# Reshaping a minibinder for a Leptospira MarR family protein

Our target was a MarR family protein from Leptospira.

Target sequence: MKPEYVIHLLSRTRDRIQKHLSEEFLKQGIQDLVPAHGGVLFVLGKEGPLTMSELAKLLDRTNSTVTALLDKMEDYDYIKRSKPYEDERVTSAELTEKGKQTLEKVQRASKATLTKLSQNLEPGEKEEFMRILSKIHSSFDP

Starting binder sequence: RMLPNSELKEEATELMFEADEGDAEEKEEALEVGEDALFMALYGLGGDPPDYDPDESPEERGARTLSNLLILLLYAVFASAVADEEAAQ

Here is the predicted structure of the unmutated complex.
């Protein structure tokens, strides 16, 4: 393989991993979410109720992106929004019971995808990959 | 409390490099911090609906999704290598 094709290979590999995760969602019965919603489920599952600003910061996404994700998830009853403070400008999101159960399914789909990513790598190949990265990193030692 | 995704990636990557030559306890600590980074990278590979992020340029999206892919590959390989070591005991 010529070195100049590596970027194409990386891009195609990303697309295949994403497609596989979407297929695993479907196997789990999740038909109305895409992998990006998995991030929202994961963060809310870990932290409990969060404001829109807190979610955006943890996800490292814009407020508009988070709003779009939450709108769909609320329409399908994965999350609920409320105003837990007297300040009416602040809303929080949290998982519904359906959201919590769906997070478990998302995690199973995620683990299946991760297993597939490394399943054909031999132990020596894994060690060599790590060694090469360490070598590159050490090139910048003082 | 969970770190923001960008900080999580940086910390997990540093722990990963430190644990490569470390003992089992150091490797396990790297895996614990890295699991959150791994799942977040997986969910952020791309596949954003075109209309969900009007503030992100195509270049910013490319950088974000490539960063997530590299983190995913690094941790998946590391976690699999640790699992191989545990199975051999």
């Amino acid at each position: 393989m010529k070195p100049e094709y590596v970027i194409h290979l990386l891009s195609r590999t990303r697309d295949r991993i994403q497609k596989h995760l979407s297929e695993e969602f479907l196997k789990q019965g999740i038909q109305d979410l895409v992998p990006a919603h998995g991030g929202v489920l994961f963060v809310l599952g870990k932290e409990g109720p969060l404001t829109m600003s807190e979610l955006a910061k943890l996800l490292d996404r814009t407020n508009s992106t988070v709003t779009a994700l939450l709108d769909k998830m609320e329409d399908y009853d994965y999350i609920k929004r409320s105003k837990p403070y007297e300040d009416e400008r602040v809303t929080s999101a949290e998982l519904t019971e359906k959201g919590k159960q769906t997070l478990e399914k998302v995690q199973r789909a995620s683990k299946a995808t991760l297993t597939k990513l490394s399943q054909n790598l031999e132990p020596g190949e894994k060690e060599e990959f790590m060694r090469i990265l360490s070598k590159i990193h050490s090139s910048f030692d003082p | 409390r969970m770190l923001p995704n960008s900080e999580l990636k940086e910390e997990a990557t540093e722990l990963m490099f430190e644990a490569d030559e470390g003992d089992a306890e150091e490797k396990e600590e790297a895996l614990e911090v890295g699991e959150d980074a791994l799942f977040m990278a997986l969910y952020g590979l791309g596949g954003d609906p075109p209309d969900y992020d009007p503030d992100e340029s195509p270049e910013e999206r490319g950088a974000r999704t490539l960063s997530n892919l590299l983190i995913l590959l690094l941790y998946a390989v590391f976690a699999s290598a640790v699992a191989d070591e545990e199975a051999a005991q």

Every structure and binding effect described here came from prediction rather than measurement.

## 1. M2F+L73F

We began with two phenylalanine substitutions, M2F+L73F. The binder's M2, in the opening loop, lay against target F42, V43 and E47, while L73 in helix 3 touched target L117.

Adding the pair was predicted to leave binding about the same, so the starting design remained our baseline. The rings kept those partners, with F2 also reaching target K46 and F73 reaching target L10 and T13. Both sites apparently had room, but extra contact brought no clear benefit.

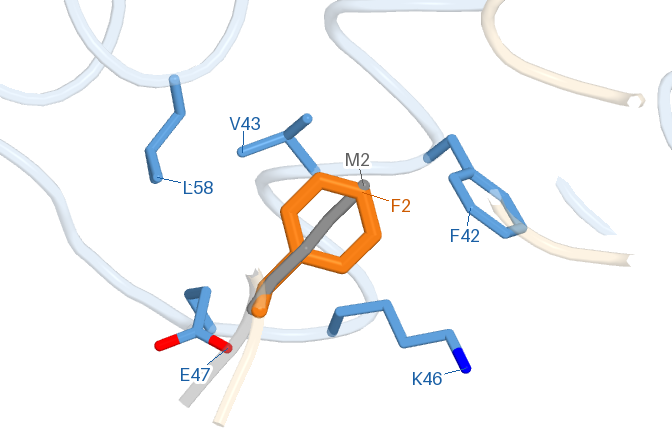
M2F beside target F42, V43, K46 and E47, with the old side chain gray, the new one orange and target residues blue. Here and below, any dashes link polar atoms that lie close in one sampled model; the text goes by what most predictions agree on, which may be fewer bonds.

## 2. R1Y+M40F

Next came R1Y+M40F. The binder's R1 formed a salt bridge with target E47, and M40 in helix 2 rested on target G39, F42, V43 and L59.

Introducing both left predicted binding essentially intact, and the baseline stayed. Tyrosine gave up the salt bridge, while phenylalanine kept all of methionine's partners except G39. One hydrophobic side chain could seemingly stand in for another.

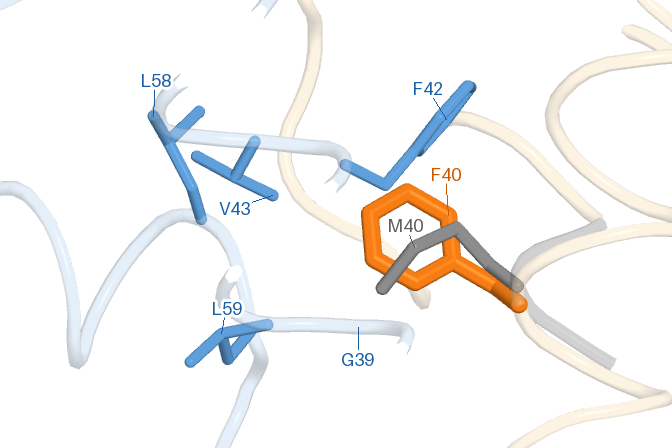
M40F among target G39, F42, V43, L58 and L59.

## 3. L42S+E56R

In L42S+E56R, the old helix 2 leucine sat against target L21, S110 and L114, whereas the loop glutamate had no lasting partner on the target.

This mutant was likely very detrimental to binding relative to the baseline. It could not be placed reliably on the target. Trading a well-packed leucine for a small polar serine was the natural suspect, although E56R may have contributed.

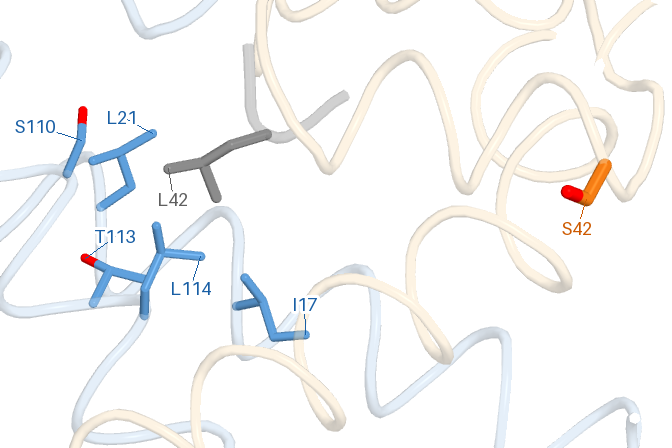
L42S overlaid on the earlier design's pose, near target L21, S110 and L114.

## 4. L42Y+G46T

L42Y+G46T enlarged that same leucine and replaced a loop glycine whose backbone hydrogen-bonded to target Q18.

Adding these was expected to make binding far weaker. No trustworthy arrangement emerged. Tyrosine might have crowded the leucine's site, or threonine might have strained a turn that needed glycine's flexibility.

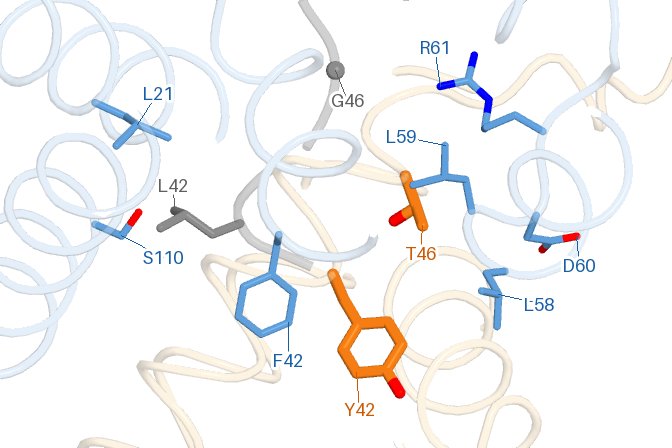
L42Y+G46T overlaid on the earlier design's pose, with target L21, F42, R61 and S110.

## 5. L45E+F78H

L45E+F78H changed two hydrophobic binder residues. L45, in the loop after helix 2, leaned on target R14 and I17, and F78 in helix 3 met target M130.

Introducing them lowered predicted binding sharply, leaving the complex uncertain. You might have expected glutamate to pair with the arginine, but leucine probably supplied nonpolar packing that a charge could not replace. The histidine could have cost something too.

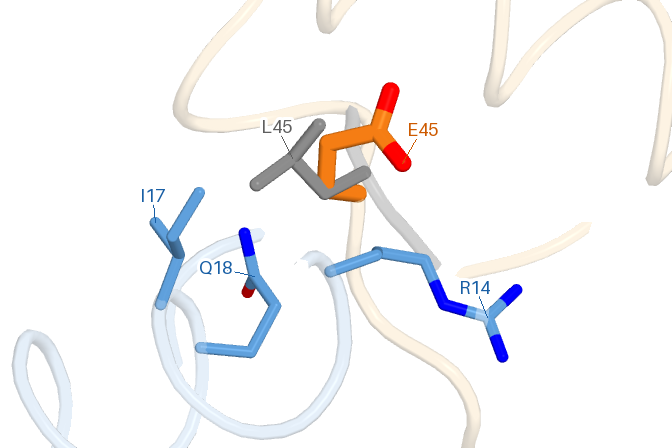
L45E next to target R14, I17 and Q18.

## 6. M40E+D53H

M40E+D53H revisited the binder methionine facing target F42, V43 and L59. It also replaced a loop aspartate that salt-bridged to target R61 and hydrogen-bonded to T62 and T65.

The pair was likely highly damaging to binding compared with the baseline. Without a dependable structure, we could only infer why: a charge on a greasy patch is costly, and the aspartate's polar bonds may also have gone.

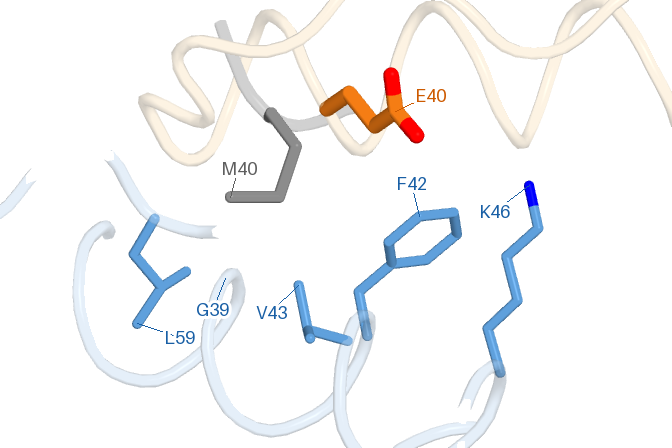
M40E facing target F42, V43, K46 and L59.

## 7. R1S+P50A

R1S+P50A removed the binder arginine paired with target E47, along with a loop proline that had no consistent target contact.

Adding these was predicted to tighten binding, and this mutant became the baseline. The new residues only grazed the target, but the loop's contacts shifted. Binder D48 gained target Q18 and V34, binder D51 took over from D53 in bridging to target R61, and binder Y52 lost its backbone bond to target T65. Removing proline may have let the loop resettle, though neither substitution was tested alone.

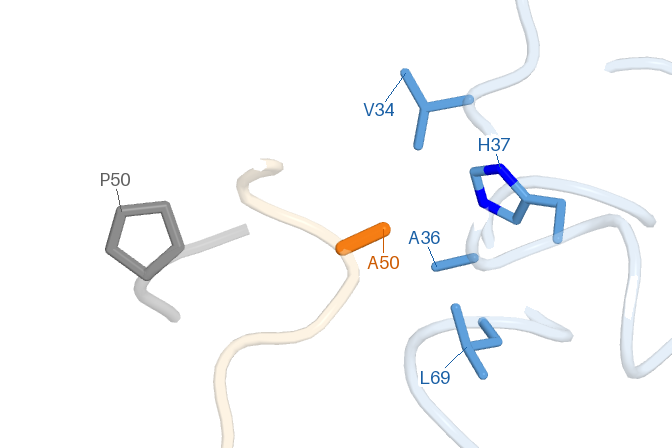
P50A near target V34, A36, H37 and L69, with the old binder overlaid on the new pose.

## 8. F17D+L42F

With F17D+L42F we reached helix 1, where the binder's F17 covered target L133, S134 and H137. Its L42 still met target L21, S110 and L114.

Introducing the pair reduced computed binding. Aspartate merely brushed target H137. The new phenylalanine added target I17 and T113, but neighboring binder Y43 lost its packing against target S110. Either the uncovered patch or crowding around helix 2 could have been responsible.

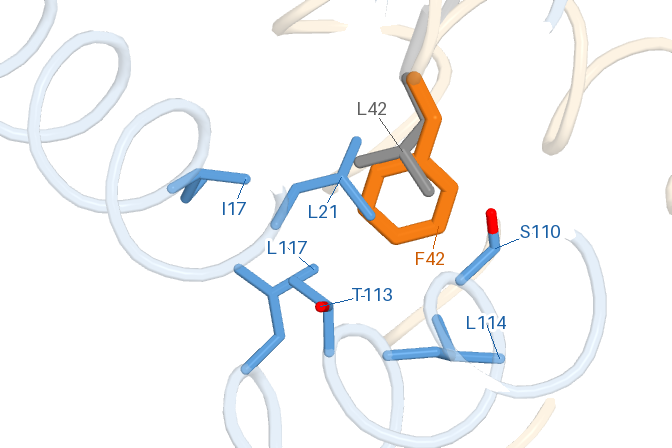
L42F among target I17, L21, S110, T113 and L114.

## 9. F39V+D48K

Then came F39V+D48K. The binder's F39, in helix 2, spanned target F42, S110 and K111, while its D48 hydrogen-bonded to target Q18 and touched V34.

Relative to the baseline, this was likely detrimental to binding. Valine reached only target F42, lysine found no stable partner, and binder D51 lost its salt bridge to target R61. Both reduced packing and the reversed charge were plausible causes.

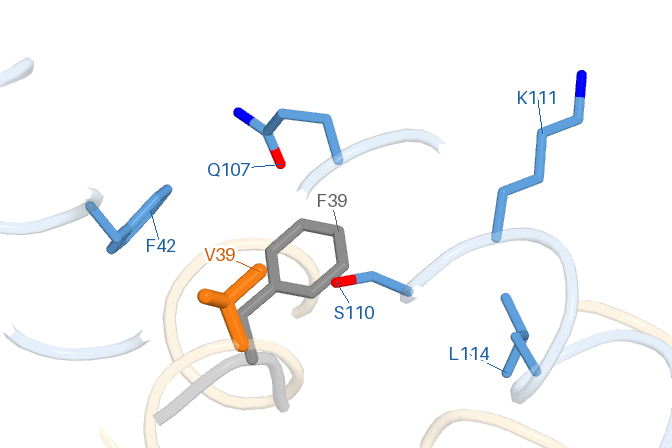
F39V beside target F42, S110 and K111.

## 10. N5L

N5L changed a single helix 1 residue, which shared a backbone-to-backbone hydrogen bond with target L58.

Adding it was expected to make little difference to binding, and we kept the baseline. Leucine made the same bond, presumably because main-chain atoms did the work.

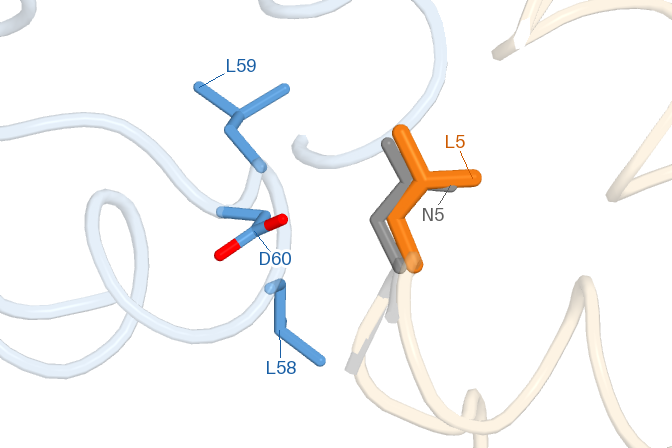
N5L alongside target L58, L59 and D60.

## 11. D51L

D51L replaced the binder's loop aspartate that held target R61 through a salt bridge and a backbone hydrogen bond.

Introducing it lowered predicted binding. Leucine settled against target L69 instead, both links to R61 disappeared, and binder D48 lost its bond to target Q18. The new hydrophobic contact apparently could not repay the loss of a charged anchor.

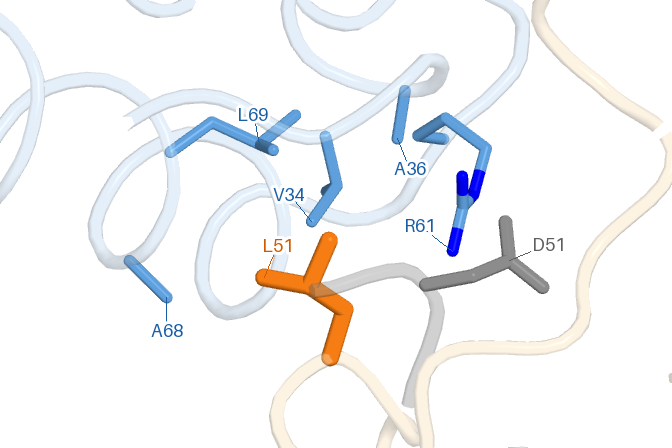
D51L with target V34, A36, R61 and L69.

## 12. A50V+D53Y

A50V+D53Y stayed in that loop. The binder's A50 skimmed target V34, A36, H37 and L69, and its D53 hydrogen-bonded to target T62 and T65.

These substitutions were likely unfavorable for binding against the baseline. Valine made no persistent contact, and tyrosine traded the hydrogen bonds for packing against target R61. The loop seemed to prefer compact side chains here, though we could not divide the blame.

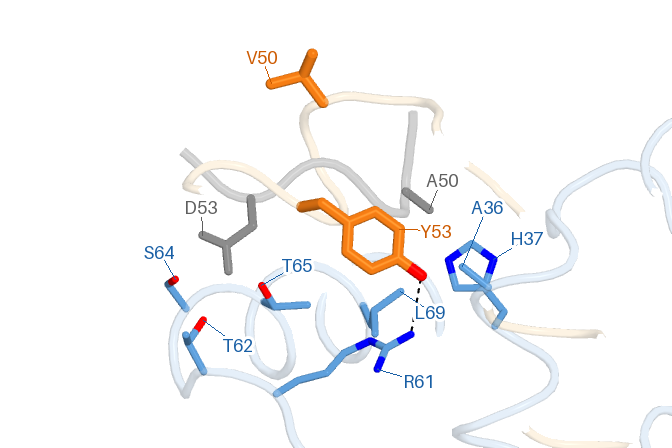
A50V+D53Y near target A36, H37, R61, T62 and T65.

## 13. D20M

D20M took us back to helix 1, where the binder's aspartate made only glancing contact with target M130 and S134.

Adding methionine was predicted to strengthen binding, so D20M joined R1S+P50A in the baseline. The new side chain nestled against both residues. Its length and nonpolar character probably suited the target's methionine better than a short carboxylate had.

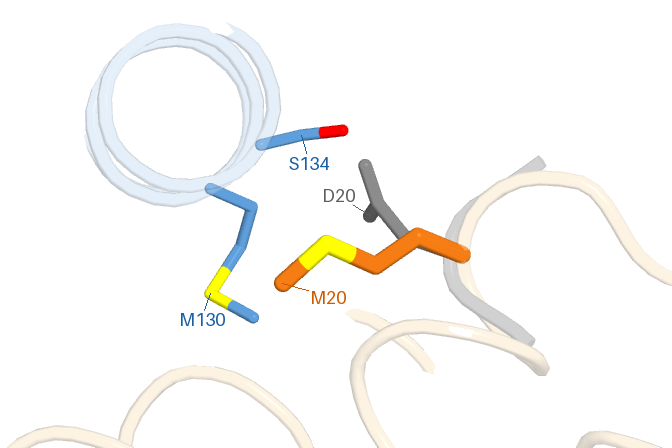
D20M opposite target M130 and S134.

## 14. L72T

L72T shortened a helix 3 leucine that lay against target I17 and L117.

Introducing it left modelled binding roughly unchanged, and it was not carried forward. Threonine scarcely reached target L117, but binder Y75 picked up target L114, which may have compensated.

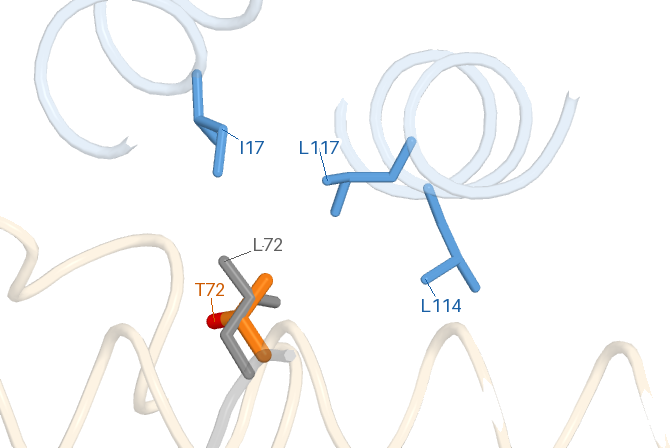
L72T near target I17, L114 and L117.

## 15. N5L+D48G

N5L+D48G combined the earlier substitution beside target L58 with removal of the binder side chain contacting target Q18 and V34.

The pair was likely neutral for binding, so the baseline held. Leucine preserved the backbone bond, while glycine made no regular contact. Since N5L alone had also looked neutral, the binder's D48 appeared dispensable despite its hydrogen bond.

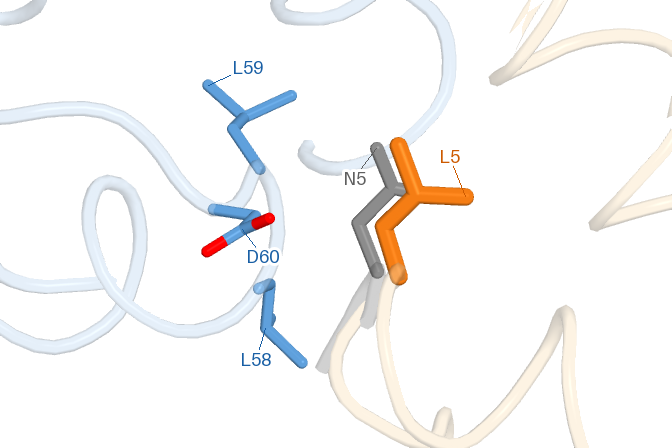
N5L next to target L58, L59 and D60.

## 16. A50W+L73N

In A50W+L73N, the binder's old alanine lightly touched target V34, A36, H37, T65 and L69, and its leucine rested on target L117.

Adding these was expected to weaken binding greatly. Tryptophan pressed against target V34, H37 and K72, while asparagine hardly engaged target L117 and F129. The bulky ring may have displaced the loop, or the polar amide may have suited its hydrophobic surroundings poorly.

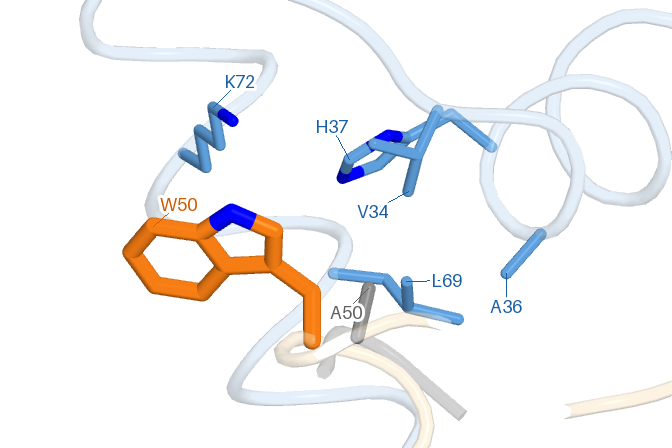
A50W among target V34, A36, H37, L69 and K72.

## 17. F17L+L38F

F17L+L38F made opposite exchanges on two helices. The binder's F17 contacted target L133, S134 and H137, and its L38 in helix 2 contacted target L114.

Introducing both raised predicted binding, giving a new baseline. Leucine retained the old ring's partners, and the new phenylalanine extended to target L117. Binder E14 also gained a hydrogen bond to target H137, although binder L73 lost touch with target L117. Better-distributed packing was a reasonable explanation, but the credit belonged to the pair.

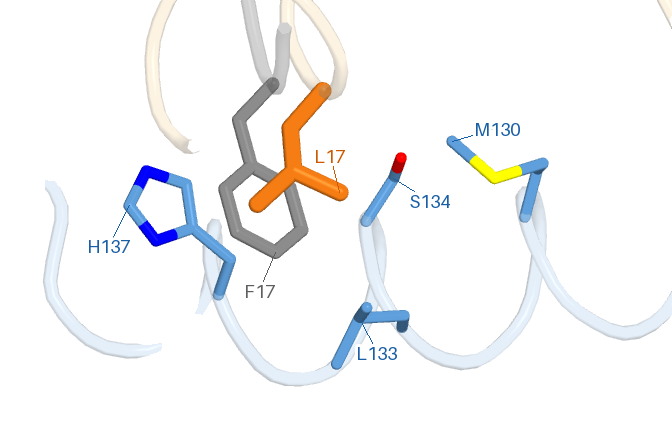
F17L beside target M130, L133, S134 and H137.

## What this target wanted

The best design carried R1S+F17L+D20M+L38F+P50A and was predicted to bind far better than the start.

Final binder sequence: SMLPNSELKEEATELMLEAMEGDAEEKEEALEVGEDAFFMALYGLGGDPADYDPDESPEERGARTLSNLLILLLYAVFASAVADEEAAQ

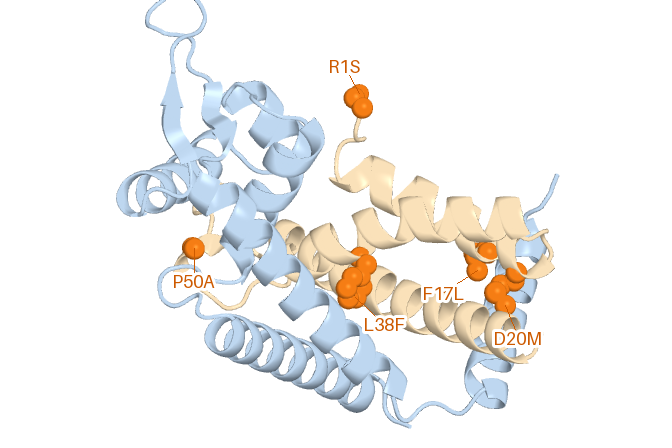
The whole final complex, with the target pale blue, the binder pale orange and side chains that differ from the start as orange spheres.

So what did the predictions favor? First, they favored a hydrophobic face on binder helix 2, with F38, F39, M40, L42 and Y43 covering the target around L21, F42, S110 and L114, and binder L45 continuing onto target R14 and I17. Position 40 accepted methionine or phenylalanine, whereas every mutant replacing the binder's L42 fared worse, always alongside a second substitution.

Second, they favored nonpolar side chains at binder positions 17 and 20, facing the target helix from M130 to H137. Binder L74, V77 and F78 also gathered around target M130.

Third, they favored a compact, acidic binder loop: glycine at 46, alanine at 50, aspartate at 51 for target R61, and aspartate at 53 for target T62 and T65. Of these, only D51 was tested alone.

Binder positions 5, 48 and 72 tolerated some change. The things to avoid, judging mostly from paired substitutions, were charged or polar residues at 17, 40, 42, 45 and 73, a smaller side chain at 39, and bulk at 50 and 53.